The site on this Thioredoxin domain-containing protein from Bacillales poses a problem of mixed chemistry. Valine, methionine, isoleucine, leucine and proline offer nonpolar surface, but lysines, serines and a histidine lie among them. A binder has to cover the oily parts while leaving the polar groups either water or a partner.

Target sequence: MKEWSKEDINEVLKKEGVTVLYFYTPLCGTCQVAGKMISIVEHLVDEIPFGKADLNYFPKLAEYFSIESVPCLLIIKDGQVYEKVYAFKSVPDLLTLIQKYIND

Starting sequence of the 66-residue helical minibinder: PRYVREQEARFDRVIARNSNVSPRAMRGVKRLARLVKRLIRETETEEEARYIGEQGILVMYLEFFQ

Predicted structure:
Amino acid sequence: MKEWSKEDINEVLKKEGVTVLYFYTPLCGTCQVAGKMISIVEHLVDEIPFGKADLNYFPKLAEYFSIESVPCLLIIKDGQVYEKVYAFKSVPDLLTLIQKYIND
Amino acid sequence: PRYVREQEARFDRVIARNSNVSPRAMRGVKRLARLVKRLIRETETEEEARYIGEQGILVMYLEFFQ
């Protein structure tokens, strides 16, 4: 899963289509597991972009998206946030959730 | 660690048990297995390795072995 810059994230917010944006921090223990789960989902869903970012470098985006903790997965469609996930239940649940927005 | 090898072996057993699928499905399963085994080796605890392995097995059954 690619590490995204501020410029990458700004471009995602301008684009049409579905995007997955994952926020983490290096000191977050549960983020390692969450990141691995999302990597499995990315492998299965190769038609949309997935990116990750260290939230320590994005305090203004944390405020803008109202991100309260990490790990946090955002589903962005046509520049708007439709899902903000903190509880990573299972890979099949994440896959189903993401595919819902791909398929409309 | 021994628990990593145990989780990798579990994957191999599940794949062997379900080998009567199409060649395309088996290629997909083997690609998934390579990724998940790498992720398991990157975990820090037995609990994390078991959880990631379980996620990989669930995906195999729901997406490839149906």

All structures and binding outcomes here are computed predictions, and none comes from an assay. Each design is compared with the parent sequence, meaning the best one so far.

## Design 1: V36M + E48Q

Binder Val36, in helix 2, rests against target Ile40, and binder Glu48, in helix 3, against target Val33. What does V36M + E48Q do?

Prediction: Computed affinity is essentially unchanged, and the parent sequence stays. Both new side chains keep the old partners, suggesting room for a longer residue at 36 and little need for charge at 48.

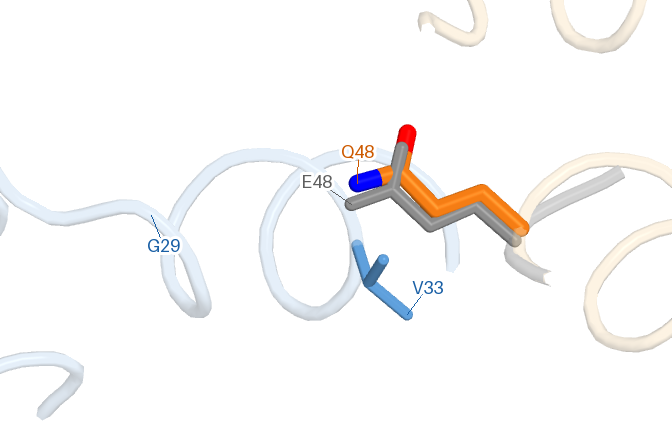
E48Q is shown near target Gly29 and Val33, with the old side chain gray, the new one orange and target residues blue. Here and below, any dashes link polar atoms that lie close in one sampled model; the text goes by what most predictions agree on, which may be fewer bonds.

## Design 2: E48L + Y51L

In binder helix 3, Glu48 touches target Val33, while Tyr51 covers target Val33 and Met37 and hydrogen-bonds to the target's Lys89 backbone. How does E48L + Y51L fare?

Prediction: The pair is disfavored by the calculation and dropped. Binder Leu48 still meets target Val33, but binder Leu51 makes no lasting contact. The cost could come from either mutation or from their combination.

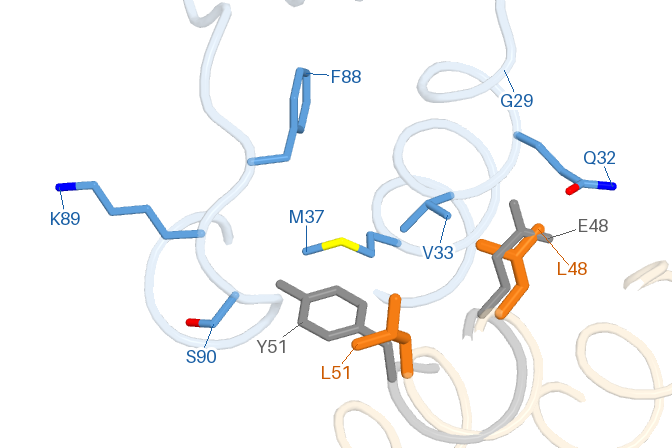
Y51L and E48L are shown with target Gly29, Gln32, Val33, Met37, Phe88, Lys89 and Ser90.

## Design 3: R31G + Y51F

Binder Arg31, in helix 2, grazes target His43, and binder Tyr51 contacts target Val33, Met37 and Lys89. What follows from R31G + Y51F?

Prediction: Predicted affinity rises, and both mutations enter the parent sequence. Binder Phe51 gives up the hydrogen bond but still covers target Val33 and Met37, so the hydroxyl appears dispensable. Binder Gly31 remains marginal to the interface. These contacts do not explain the gain, and neither mutation can be credited alone.

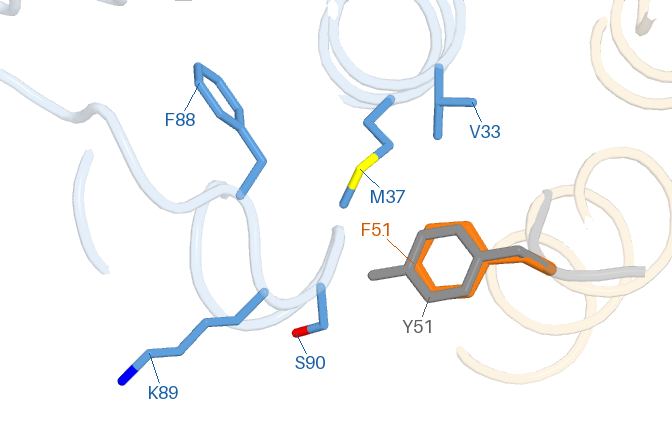
Y51F is shown with target Val33, Met37, Phe88, Lys89 and Ser90.

## Design 4: E63L

Late in helix 3, binder Glu63 lies against target Leu95. What is the effect of E63L?

Prediction: This mutation is predicted to stabilize the complex and is kept. Binder Leu63 meets target Leu44 instead, while binder Phe64 loses its contact with that residue. A leucine probably suits this nonpolar patch better than a carboxylate, which is costly to remove from water.

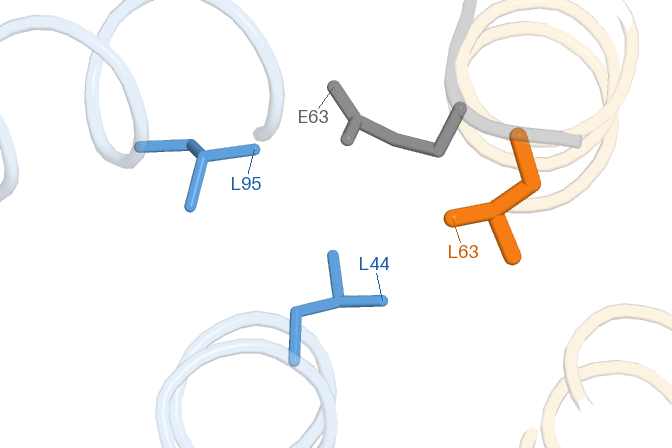
E63L is shown with target Leu44 and Leu95.

## Design 5: G31H + Q55F

Binder Gly31 skims target His43. Binder Gln55, in helix 3, sits against target Ser90 and Val91 and hydrogen-bonds to the latter's backbone. What happens with G31H + Q55F?

Prediction: The design is predicted to bind far more weakly and is set aside. No reliable placement emerges, so its contacts are unknown. One plausible cause is that a phenylalanine side chain cannot supply glutamine's hydrogen bond, although this pair does not separate the mutations.

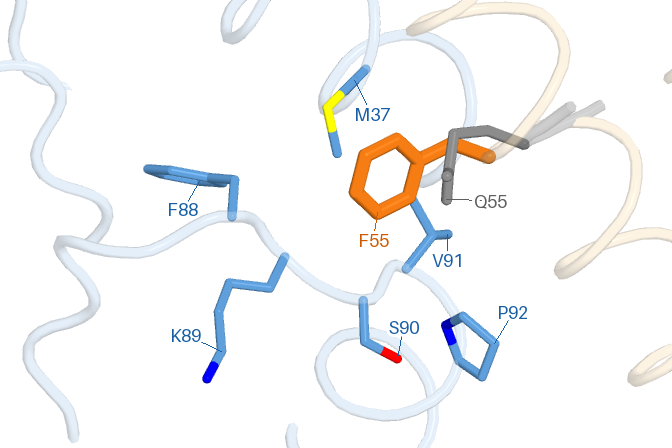
Q55F is shown with target Met37, Phe88, Lys89, Ser90, Val91 and Pro92.

## Design 6: R17E

Binder Arg17, in helix 1, has no persistent contact with the target. How does the charge reversal R17E register?

Prediction: Expected affinity holds level, and the parent sequence keeps arginine. The glutamate makes no lasting contact either, which probably explains the indifference.

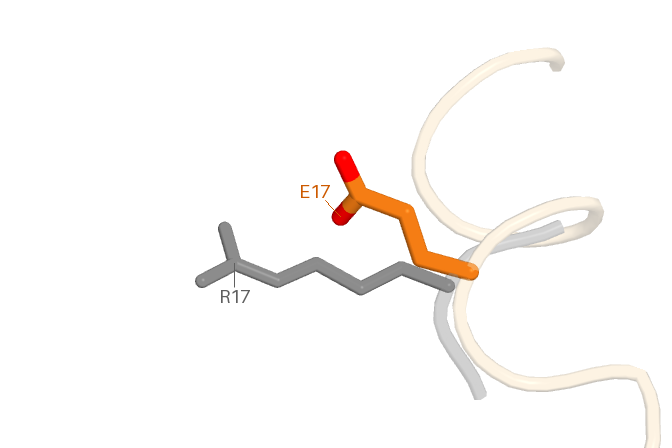
R17E is shown with no target residue near enough to draw.

## Design 7: L35Y + Q55G

Binder Leu35, in helix 2, touches target Ile40 and His43, while binder Gln55 engages target Ser90 and Val91. Where does L35Y + Q55G lead?

Prediction: Predicted affinity falls, and neither mutation is kept. Binder Tyr35 meets target Ser39 and His43, and binder Gly55 only brushes target Val91, without the hydrogen bond. Binder Leu32 gains target Leu44, while binder Leu62 loses target Pro92. Losing glutamine's contacts, or loosening the helix with glycine, may be responsible, but the tyrosine could contribute.

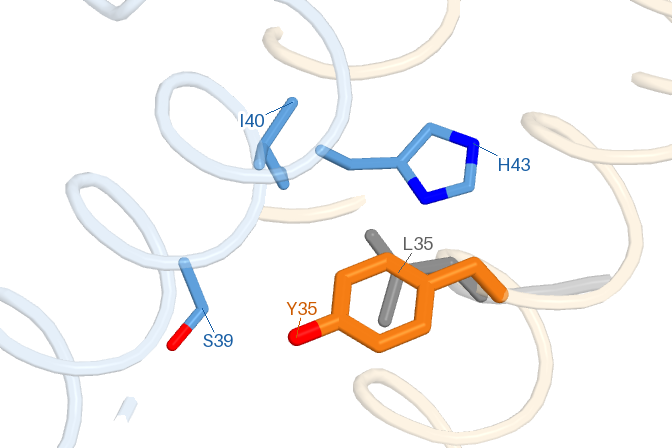
L35Y is shown with target Ser39, Ile40 and His43.

## Design 8: F51H

Binder Phe51 spans target Val33 and Met37. What does F51H, with its smaller, polar ring, do?

Prediction: The calculation has no clear preference, so phenylalanine stays. Binder His51 retains only target Val33, and binder Gln55 picks up target Met37, perhaps compensating. Binder Leu63 also loses target Leu44, hinting that the benefit of E63L lies partly in removing the charge.

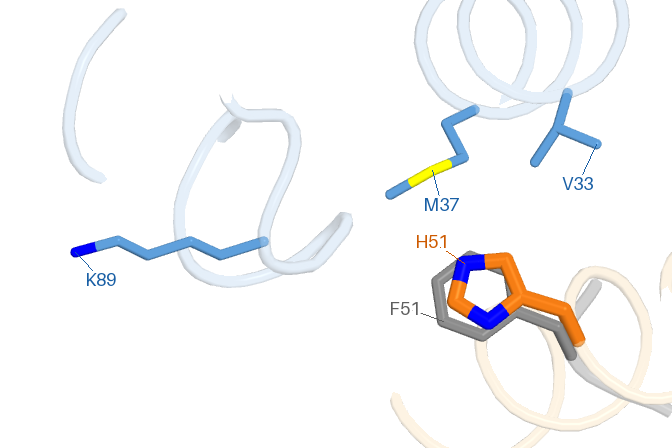
F51H is shown with target Val33, Met37 and Lys89.

## Design 9: T43N + I52A

The binder's Thr43, in a loop, and Ile52, in helix 3, both press against target Lys36. How does T43N + I52A compare?

Prediction: The pair is expected to reduce affinity sharply and is discarded. The binder cannot be placed with confidence. Alanine is smaller and asparagine more polar than the residues they replace, so packing along the lysine's hydrocarbon stem may suffer. Each mutation's share is unknown.

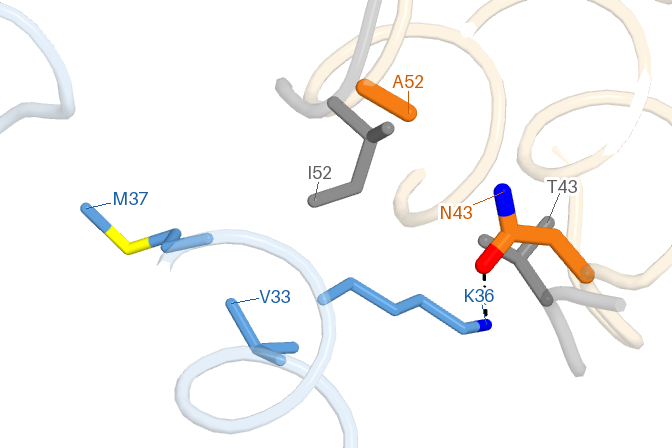
T43N and I52A are shown with target Val33, Lys36 and Met37.

## Design 10: E42Q

Binder Glu42, in helix 2, makes glancing contact with target Lys36. What comes of neutralizing it with E42Q?

Prediction: Modelled binding is about the same, and the mutation is not adopted. The glutamine touches that lysine just as lightly, suggesting that this pairing of charges contributes little.

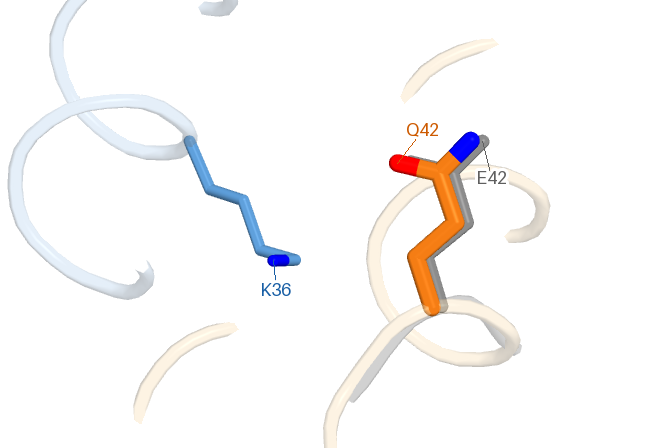
E42Q is shown with target Lys36.

## Design 11: F11L + F64L

In the parent sequence, neither Phe11 in helix 1 nor Phe64 in helix 3 consistently touches the target. What does F11L + F64L bring?

Prediction: The design is predicted to bind more tightly and becomes the parent sequence. Neither leucine makes a lasting target contact, so the interface offers no explanation. An effect on the binder's own packing is possible, from either mutation or both.

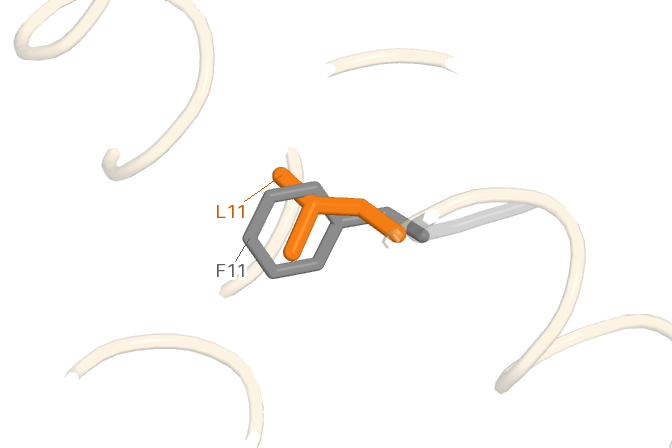
F11L is shown with no target residue close enough to include.

## Design 12: L35K

Binder Leu35 lies across target Ile40 and His43. How does the complex respond to L35K?

Prediction: Computed affinity hardly moves, and leucine stays. Binder Lys35 contacts target Ser39 and His43, while binder Leu32 gains target Leu44. Lysine's long stem may replace some of the packing while its charge remains in water.

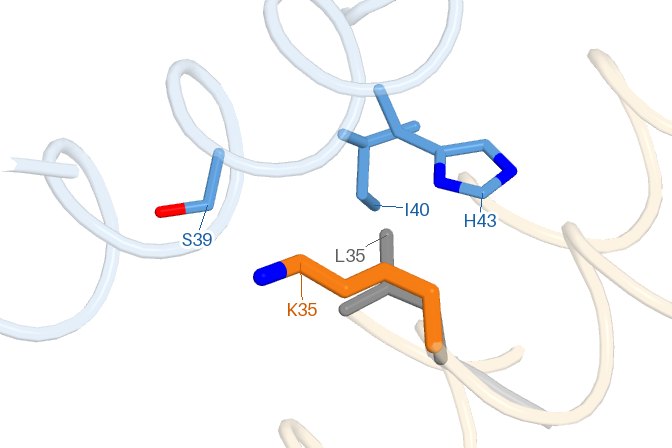
L35K is shown with target Ser39, Ile40 and His43.

## Design 13: L62I

Binder Leu62, in helix 3, leans on target Pro92. What happens when L62I moves the side chain's branch point?

Prediction: The two designs are expected to bind similarly, so the parent sequence stands. Isoleucine reaches the same proline, which apparently accepts either nonpolar shape.

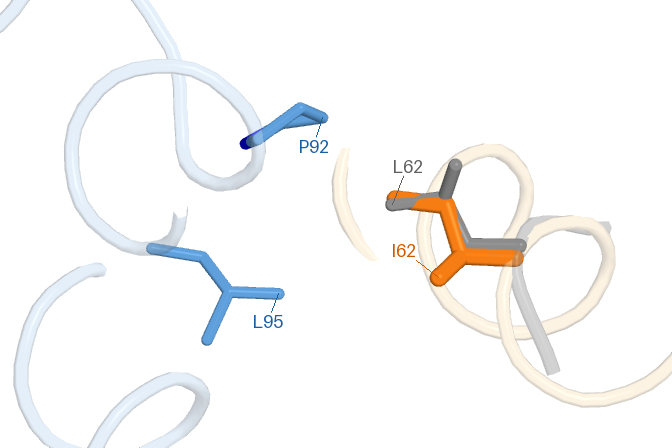
L62I is shown with target Pro92 and Leu95.

## Design 14: G31H

Binder Gly31 scarcely reaches target His43. What does G31H do alone?

Prediction: The mutation is neutral in the calculation and is not carried forward. Binder His31 now sits against target His43, with no evident benefit. This points to Q55F as the likely cause of the loss in Design 5, although the parent sequence has since changed.

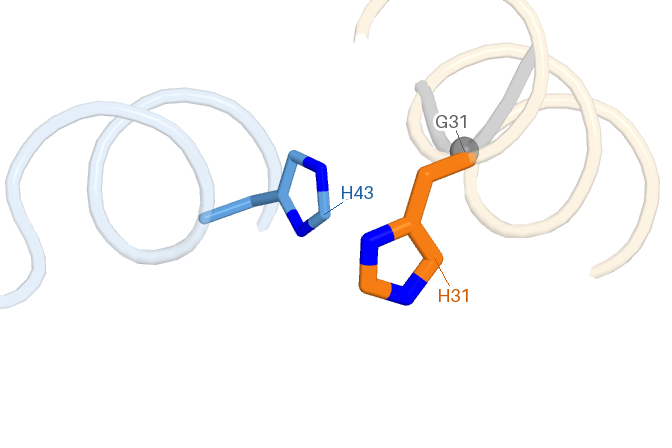
G31H is shown with target His43.

## Design 15: L35E + F51A

Binder Leu35 contacts target Ile40 and His43, and binder Phe51 contacts target Val33 and Met37. What results from L35E + F51A?

Prediction: Predicted affinity is little changed, and the parent sequence is retained. Binder Glu35 keeps only target His43, binder Ala51 grazes target Val33, and binder Leu58 loses target Pro92. New contacts may offset this: binder Glu48 forms a salt bridge with target Lys36, and the binder's Ile52 and Gln55 reach target Val33 and Met37, respectively.

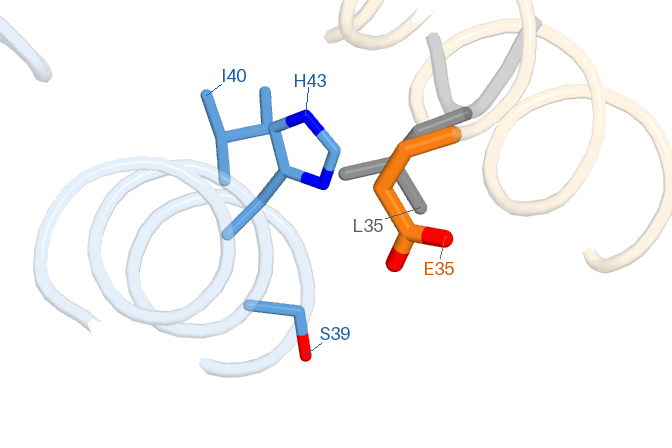
L35E is shown with target Ser39, Ile40 and His43.

## Design 16: F51L

The ring of binder Phe51 rests on target Val33 and Met37. How does F51L fare?

Prediction: Modelled affinity roughly matches that of the parent sequence, which stays. Binder Leu51 has no sustained target contact, but the binder's Ile52 and Gln55 again cover target Val33 and Met37. Neighbors seem able to stand in for the ring, so its loss alone may not explain Design 2.

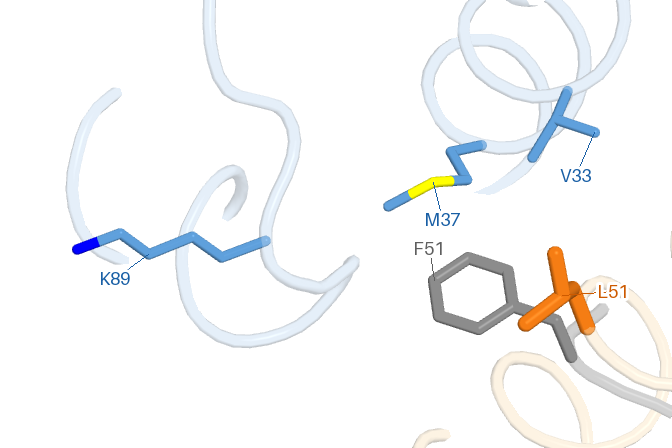
F51L is shown with target Val33, Met37 and Lys89.

## Design 17: L32Y + Q55Y

Binder Leu32, in helix 2, touches target His43, while binder Gln55 contacts target Ser90 and Val91 and hydrogen-bonds to the backbone there. What is the effect of L32Y + Q55Y?

Prediction: The pair is predicted to destabilize the complex severely and is dropped. No dependable bound arrangement is found. Tyrosine at 55 may crowd the target backbone and forfeit the hydrogen bond, though L32Y could share the blame.

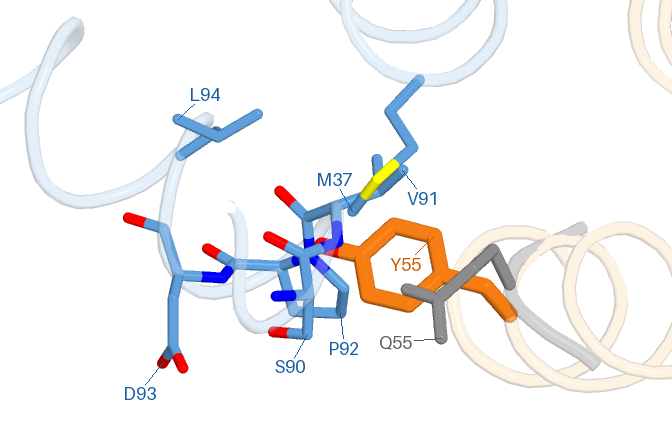
Q55Y, with the variant laid onto the earlier design's pose, is shown with target Met37, Ser90, Val91, Pro92, Asp93 and Leu94.

## What the predictions favor

The best sequence is Design 11, which carries F11L + R31G + Y51F + E63L + F64L. It is predicted to bind far more tightly than the start, with a confidently modelled interface.

Final sequence: PRYVREQEARLDRVIARNSNVSPRAMRGVKGLARLVKRLIRETETEEEARFIGEQGILVMYLLLFQ

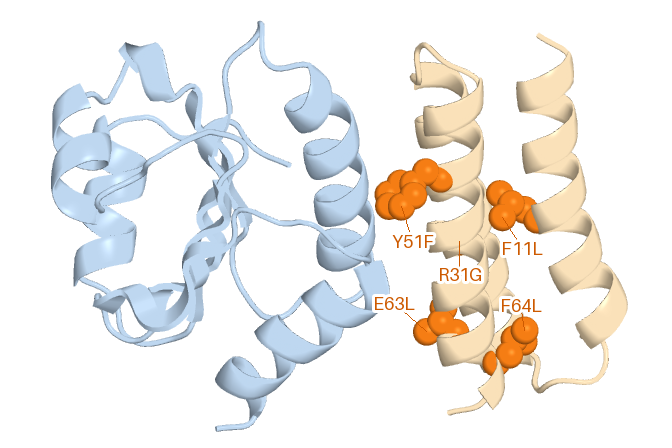
The final complex is shown with the target pale blue, the binder pale orange and side chains that differ from the start as orange spheres.

Binder helices 2 and 3 carry a largely nonpolar interface. In helix 2, Leu32, Leu35, Val36 and Leu39 together cover target Lys36, Ser39, Ile40 and His43. In helix 3, Leu58, Val59, Leu62 and Leu63 cover target Leu44, Val91 and Pro92. Leucine over glutamate at binder position 63 is the only predicted gain traced to a single mutation.

The predictions favor keeping binder Gln55, a polar partner for the target's Val91 backbone. Every design replacing it, whether with an aromatic residue or glycine, is disfavored, although each carries a second mutation. They also favor keeping the branched side chains of binder Thr43 and Ile52 against target Lys36, and avoiding the combination E48L + Y51L.

Binder positions 35 and 51 are more permissive: the first tolerates either charge, and the second accepts histidine, leucine or alanine in models where neighbors take over its contacts. Overall, the calculation favors nonpolar side chains over this target's oily surface, with a glutamine placed to meet its exposed backbone.